# Nanobody substitutions against a 2-hydroxyacid dehydrogenase domain protein

The target is a D-isomer specific 2-hydroxyacid dehydrogenase catalytic domain-containing protein from Actinomycetota.

Target sequence, possibly a single domain: MSVVAYAPDLIDRSKLSAAAPELRFVNRPGDLAAAAVGAELVVVDLARPGVLEVLAEVTAVARVIGFGSHVDRATLEQADAAGCEAMPRSQFFRSLGELLSP

Starting nanobody (VHH), numbered sequentially along the chain: EVQVVESGGGLVQPGGSLRLSCAASGFTSDIEELSMAWYRQAPGNQHERVAIIIGESKKLYPDSVKGRFTISRDNAKNTGYLQMNSLKSEDTAVYYCARRVMYSRGRIPYDYWGQGTQVTVSS

Computed backbone of the complex, before any changes:
């Protein structure tokens, strides 16, 4: 499965790479829609500036899963409204193998 | 529900052109269309997306067809198009149109696919 991610945290990147070794990282939220053209799945860190602003465009291109703080309900709800499958960080990383599997 | 039908495929010589059509029906007031995309699949290969139009005018292409293929849409007719110019033998494939929508009560986009139209580029 071709996966693209915007996740700047180095520990998060390490976990993502371990679960999906062929995953590609994108360095800026503005590059996500173009990178998603060849991707089956996009993974985003919802806590990062600029991510919410691009979600509607990215979800128009590919399936998007986003992770964020469980106490930031407004961010999770805004991501859901844009067509992103938003979930708390702990849920995302607990389910990582299932989510990145075909 | 939305139904999608492709047309316009055929046999052409290398360097030739074709225009594919992607007609849709069944859009209801609770549906917002997010994007339209063209995919192709040659025997033994995975699906490749060759064009996407997002919203009204943002168009994206992979390098393999950039400059040769143009996606467009006519919203009044619920019809999209793929203009394919400078065709090469490697463009031979079944071409599929996908319409990506969001339902007003849903939160996950859904794709509607046509059954495909064959494009054959052969001397």
């Amino acid at each position: 499965m071709s996966v693209v991610a915007y996740a700047p945290d180095l520990i998060d990147r390490s976990k993502l790479s371990a679960a999906a070794p062929e995953l590609r990282f994108v360095n800026r939220p503005g590059d996500l829609a173009a990178a998603a053209v060849g991707a089956e799945l996009v993974v985003v860190d919802l806590a990062r500036p600029g991510v919410l602003e691009v979600l509607a465009e990215v979800t128009a291109v590919a399936r998007v899963i986003g992770f964020g703080s469980h106490v930031d309900r407004a961010t999770l709800e805004q991501a859901d409204a844009a067509g992103c499958e938003a979930m708390p960080r702990s849920q995302f990383f607990r389910s990582l193998g299932e989510l990145l599997s075909p | 529900e939305v139904q999608v039908v492709e047309s316009g495929g055929g046999l052409v010589q290398p360097g030739g052109s074709l225009r594919l059509s992607c007609a849709a029906s069944g859009f209801t007031s609770d549906i917002e269309e997010l994007s339209m995309a063209w995919y192709r699949q040659a025997p033994g290969n995975q699906h490749e997306r060759v064009a996407i139009i997002i919203g009204e005018s943002k168009k994206l292409y992979p390098d393999s067809v950039k400059g040769r293929f143009t996606i467009s849409r006519d919203n009044a007719k619920n019809t999209g198009y793929l203009q394919m110019n400078s065709l090469k033998s490697e463009d031979t494939a079944v071409y599929y149109c996908a319409r990506r929508v969001m339902y007003s009560r849903g939160r996950i986009p859904y794709d509607y696919w046509g059954q495909g139209t064959q494009v054959t580029v052969s001397s």

Every structure and outcome here is a computed prediction, with no binding measurement behind it.

## Step 1: S35M

The predicted binding verdict on S35M in the binder is much worse. Ser35, in CDR1, rests against target Ala60 and hydrogen-bonds to its backbone. With methionine, the model finds no reliable binding arrangement. The longer side chain has no hydroxyl, so it probably gives up the bond while crowding a close approach to the target helix.

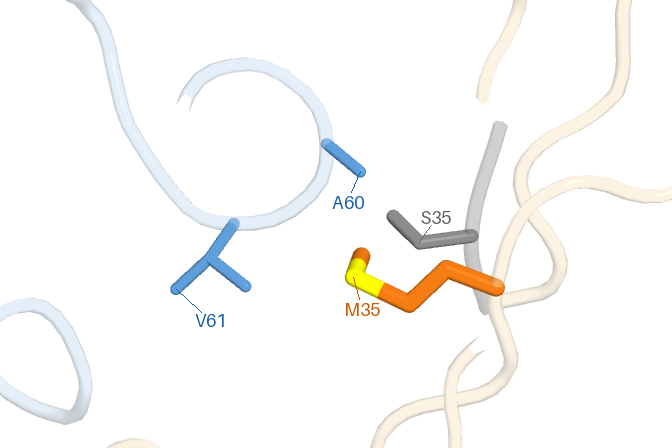
S35M beside target Ala60 and Val61, with the old side chain gray, the new one orange and target residues blue. The close-ups each come from a single predicted structure, whose polar contacts are dashed; a bond that most other predictions lack is treated as absent in the text.

## Step 2: R100I

Predicted affinity after R100I stands far below that of the best design so far, still the starting nanobody. Arg100, in the binder's CDR3, lies against target Ala60 and hydrogen-bonds to the backbone of Thr59 and Ala62. The variant cannot be placed with confidence. Isoleucine offers hydrocarbon for packing but no side-chain donor for backbone carbonyls, a likely reason for the loss.

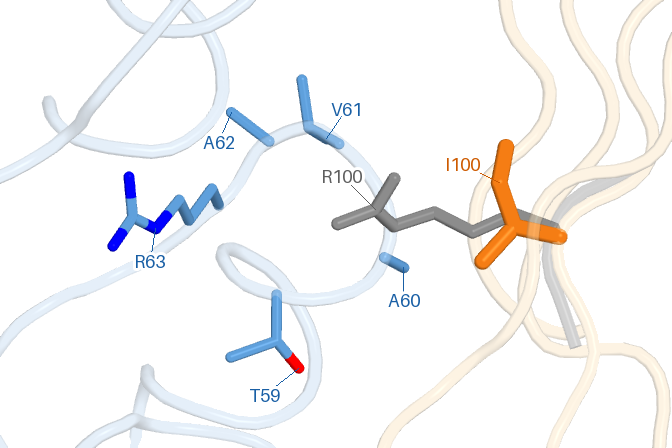
R100I laid onto the earlier design's pose, near target Thr59, Ala60 and Ala62.

## Step 3: I52L

The I52L mutant looks like a setback for predicted binding. Binder Ile52, in CDR2, makes a hydrophobic contact with target Val61, while the leucine variant's contacts are uncertain. The two side chains share size and nonpolar character but branch at different carbons, which suggests that shape matters here.

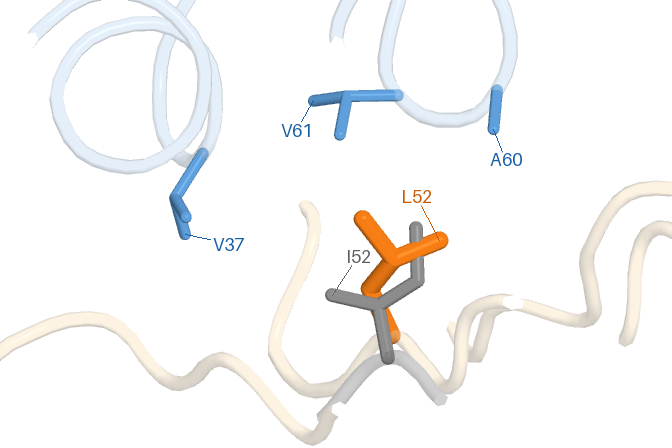
I52L with target Val37, Ala60 and Val61.

## Step 4: L60D

The model says L60D greatly weakens the interface with the target. Leu60 belongs to the binder's framework and covers Ala34 and Val37 on a target helix. No dependable complex emerges with aspartate. A short, charged side chain would cover these nonpolar residues poorly and would shed water without gaining a polar partner.

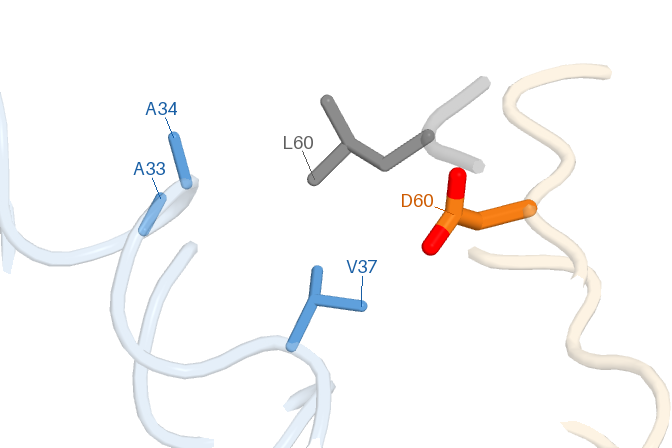
L60D facing target Ala33, Ala34 and Val37.

## Step 5: R100Y

For R100Y in the binder, the computed verdict is a large loss of binding. Tyrosine replaces the arginine that bonds to the target backbone at Thr59 and Ala62, and the binding geometry becomes uncertain. Its hydroxyl can donate a hydrogen bond, but on a rigid ring it probably cannot reproduce the reach and angles of arginine's guanidinium group.

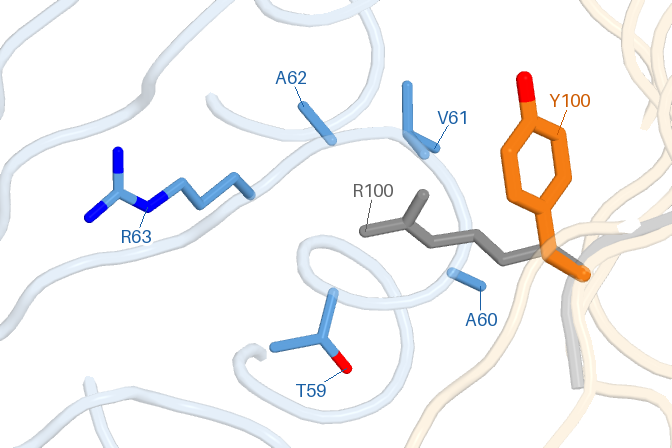
R100Y overlaid on the earlier design's pose, with target Thr59 through Arg63.

## Step 6: R105G

Expected affinity after R105G falls below that of the best design so far. Binder Arg105, in CDR3, has no consistent contact with the target, and the glycine variant has no trustworthy placement, so contacts do not explain the result. Glycine may loosen the loop, or the lost charge may lessen attraction to acidic target residues.

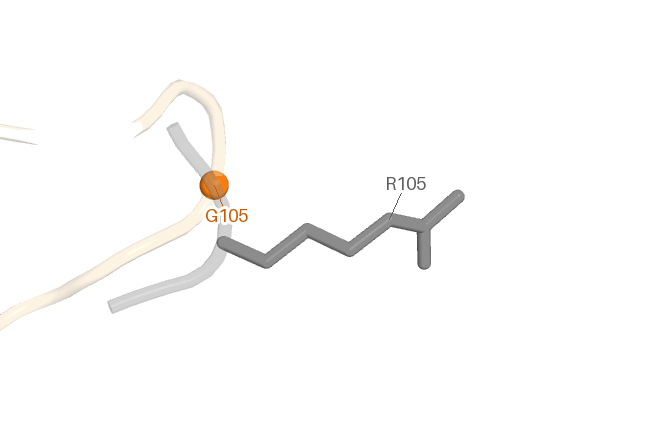
R105G in the binder, with no target residue close enough to be drawn.

## Step 7: R100N

The R100N mutant looks like a large move backward in predicted binding, and the model cannot settle on how it docks. Asparagine retains hydrogen-bond donors but is neutral and much shorter than arginine. It plausibly falls short of the target backbone at Thr59 and Ala62 and offers less surface to Ala60.

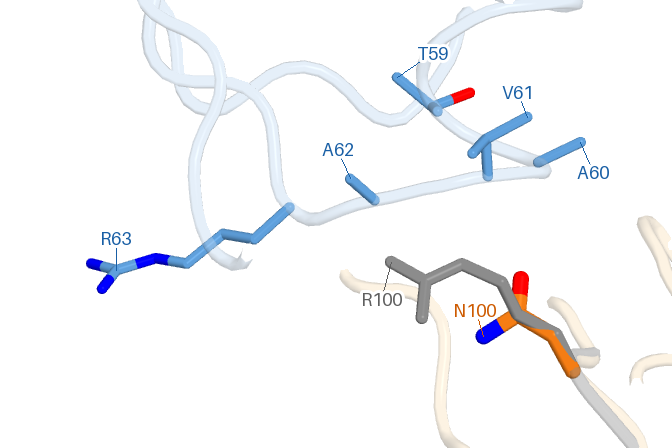
R100N superimposed on the earlier design's pose, beside target Thr59, Ala60 and Ala62.

## Step 8: I108F

According to the model, I108F sharply weakens the interface. Binder Ile108, in CDR3, leans on Glu85 in a target strand, whereas the phenylalanine variant yields no reliable contacts. A broad aromatic ring may fit this spot badly, and it brings no charge to complement the glutamate.

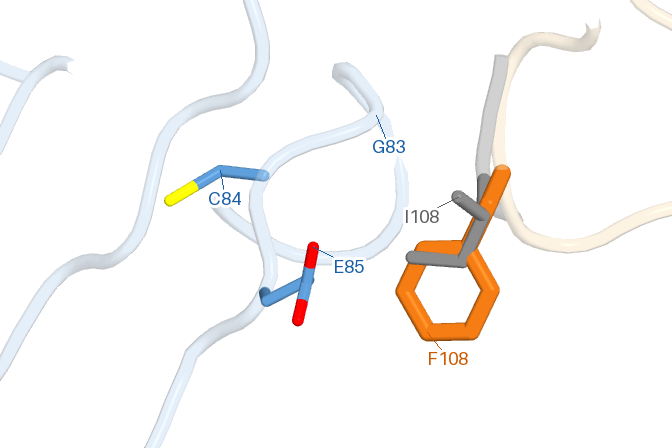
I108F near target Gly83, Cys84 and Glu85.

## Step 9: I54R

The modelled verdict on I54R in the binder is much poorer binding. Ile54, in CDR2, joins Ile52 against target Val61. With arginine, the nanobody's position on the target is unresolved. Although target Glu57 is nearby, any attraction to it seems insufficient to pay for putting a long, charged group into a hydrophobic contact.

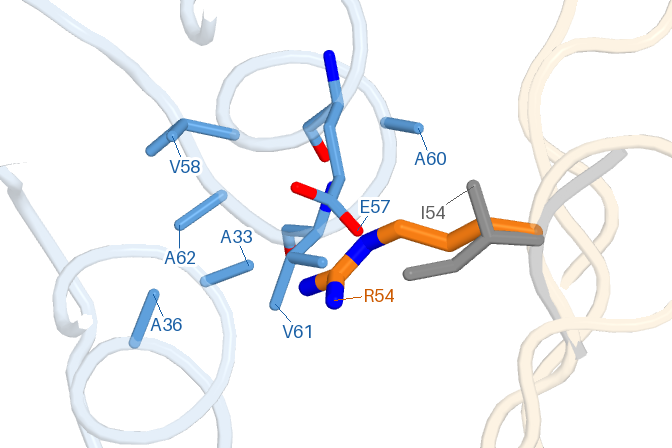
I54R laid onto the earlier design's pose, among target residues including Glu57, Ala60 and Val61.

## Step 10: R100F

Computed affinity after R100F stands far below that of the best design so far. The variant has no convincing docked arrangement. Phenylalanine could in principle cover target Ala60, but its ring cannot replace the arginine's hydrogen bonds to Thr59 and Ala62. Nonpolar bulk appears insufficient, and the starting sequence remains unchanged.

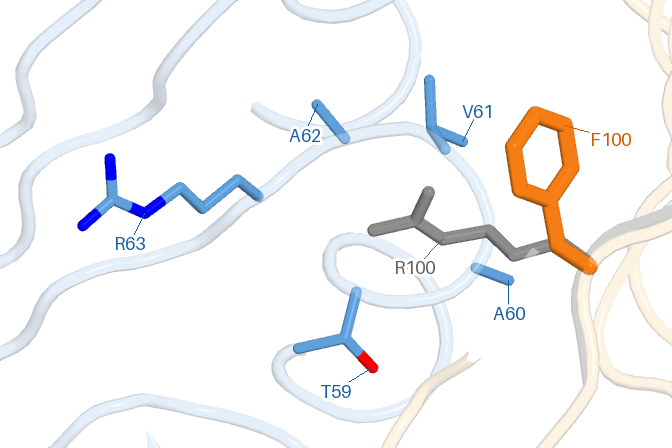
R100F overlaid on the earlier design's pose, near target Thr59 through Arg63.

## Step 11: I108R

The I108R mutant looks like an improvement in predicted binding. Binder Arg108 keeps the contact that isoleucine makes with target Glu85 and adds a salt bridge to Asp80, which also pairs with binder Arg107. Arginine probably suits this acidic patch because its stem preserves packing while its charged tip reaches the aspartate. I108R is carried forward in the best design so far.

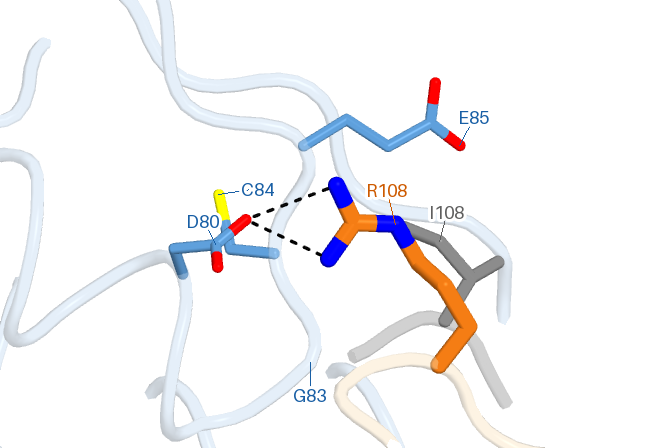
I108R with target Asp80, Gly83, Cys84 and Glu85.

## Step 12: R108H

The model says R108H severely weakens the interface relative to the new best design. It removes the binder arginine that spans target Asp80 and Glu85, leaving no well-defined complex. Histidine is shorter and mostly uncharged at neutral pH, so it is unlikely to keep the salt bridge. Together with I108F, this suggests that rings fit poorly here.

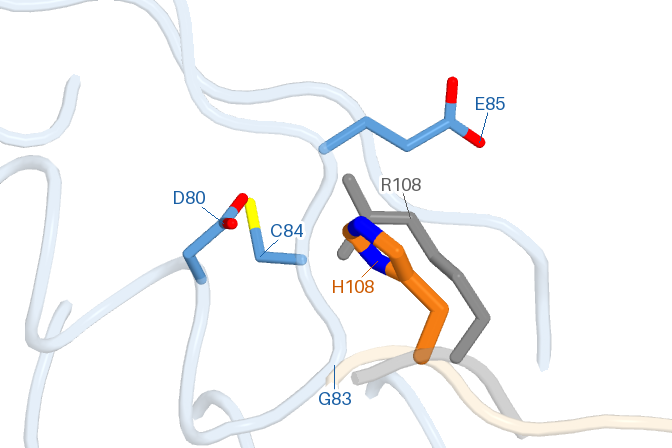
R108H beside target Asp80 and Gly83 through Glu85.

## Step 13: R108K

The predicted verdict on R108K in the binder is weaker binding, though the drop is smaller than with histidine. Lys108 still rests on target Glu85, but the salt bridge to Asp80 disappears. Positive charge alone therefore seems insufficient, with arginine's longer reach and broader tip the likely advantage. Arg108 stays.

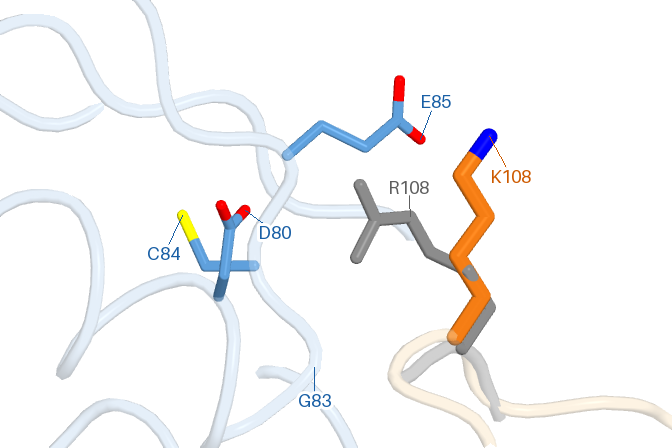
R108K with target Asp80, Glu85 and the nearby Gly83 and Cys84.

## Step 14: R100W

Modelled affinity after R100W lies far below that of the best design so far. In that design, binder Arg100 touches target Ala60 and bonds to the Thr59 backbone, with the Ala62 bond no longer seen. The tryptophan variant cannot be positioned reliably. Its ring has a donor, but is probably too bulky and rigid to present it to the same backbone.

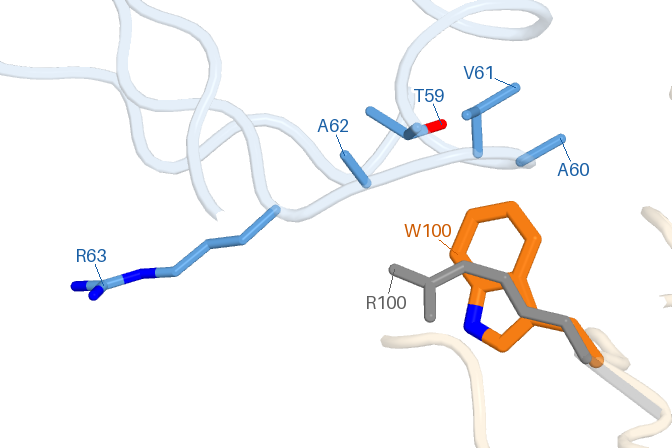
R100W superimposed on the earlier design's pose, with target Thr59 through Arg63.

## Step 15: M102R

The M102R mutant looks like a major setback in the prediction. In the best design so far, Met102 of the binder's CDR3 only grazes target Ala81, Ala82 and Gly83, and the variant's binding mode is unclear. Such light contacts do not explain so large a loss. One possibility is that another positive charge disturbs an already arginine-rich loop.

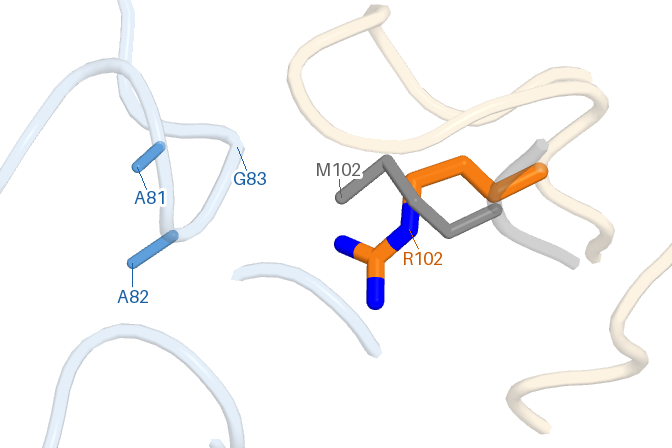
M102R near target Ala81, Ala82 and Gly83.

## Step 16: R107K

In the model, R107K weakens the interface with the target. Binder Arg107, in CDR3, lies along target Asp80 and Ala81 and forms a salt bridge with the aspartate. Lysine loses that bridge and merely brushes Asp80 and Gly83. As at binder position 108, arginine's geometry seems to matter beyond its charge.

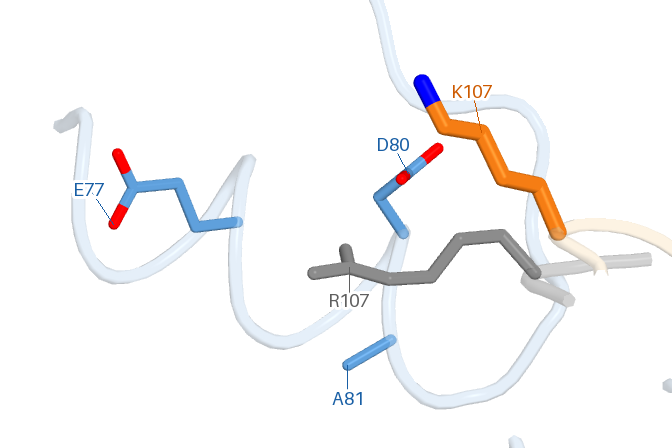
R107K facing target Glu77, Asp80 and Ala81.

## Step 17: R100N with Arg108 present

The computed verdict on R100N, now in the binder carrying Arg108, is again much worse binding. Arginine's bond to the target Thr59 backbone and its contact with Ala60 give way to an uncertain complex. The added salt bridge elsewhere in CDR3 apparently cannot compensate for a short, neutral residue here.

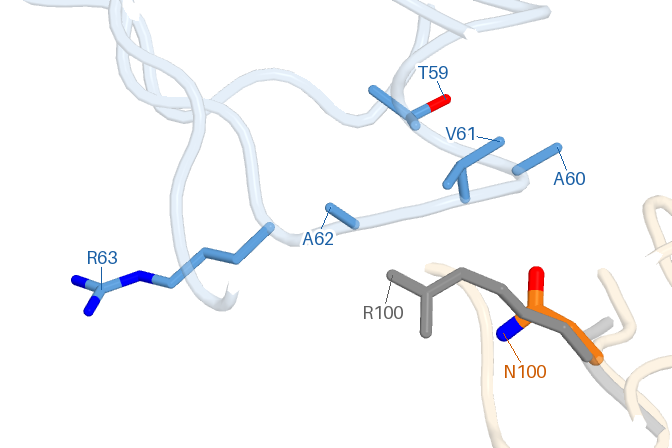
R100N laid onto the earlier design's pose, alongside target Thr59 through Arg63.

## Step 18: I54L

Predicted affinity after I54L stands above that of the best design so far. There, binder Ile54 contacts target Glu57 and Val61. Leucine keeps both and also reaches Ala60, while binder framework residue Arg49 gains a hydrogen bond to the backbone of target Ala39. Moving the side-chain branch outward may fit the helix better and slightly reseat the nanobody, though the contributions of these new contacts cannot be separated. I54L is kept.

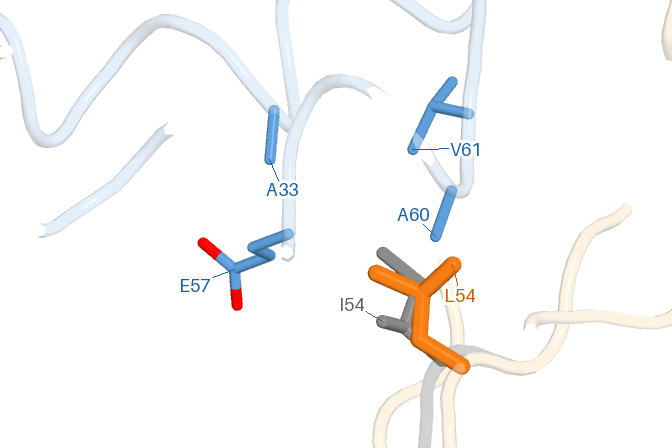
I54L with target Ala33, Glu57, Ala60 and Val61.

## The design with I54L and I108R

The best design overall carries I54L and I108R. It is predicted to bind far better than the starting nanobody, and its interface is modelled with confidence.

Final sequence: EVQVVESGGGLVQPGGSLRLSCAASGFTSDIEELSMAWYRQAPGNQHERVAIILGESKKLYPDSVKGRFTISRDNAKNTGYLQMNSLKSEDTAVYYCARRVMYSRGRRPYDYWGQGTQVTVSS

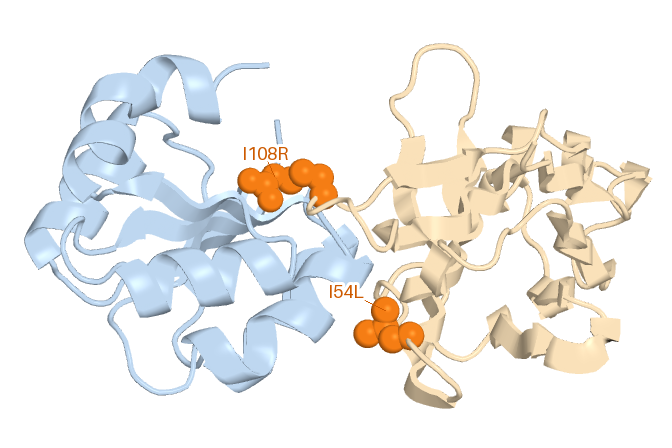
The whole final complex, with the target pale blue, the binder pale orange and the side chains from I54L and I108R as orange spheres.

## What this target wants from a binder

The predictions favor closely fitted aliphatic side chains over the target's nonpolar helical surface. Binder Leu34, Ile52 and Leu54 cover target Ala60 and Val61, while binder Leu60 covers target Ala33, Ala34 and Val37, joined at Val37 by binder Pro62. Branching needs judging by position, since isoleucine is preferred at 52 and leucine at 54.

They also favor donors that reach the target backbone: the small binder Ser35 at Ala60, Arg100 at Thr59, and Arg49 at Ala36, Val37, Ala39 and Val61. Every replacement tried for Arg100 brings a large predicted loss. At target Asp80, arginine is preferred to lysine at both binder positions 107 and 108. Binder Lys58 pairs with target Glu57 and binder Pro109 rests on target Gly83, but like Leu34, Arg49 and Pro62, these are untested by substitution.

On the binder, the predictions argue against charged residues in the hydrophobic contacts at 54 and 60, added bulk at 35, and rings at 100 or 108. They also favor keeping Met102 and Arg105, whose tested substitutions lower expected binding even though these residues make little or no contact with the target.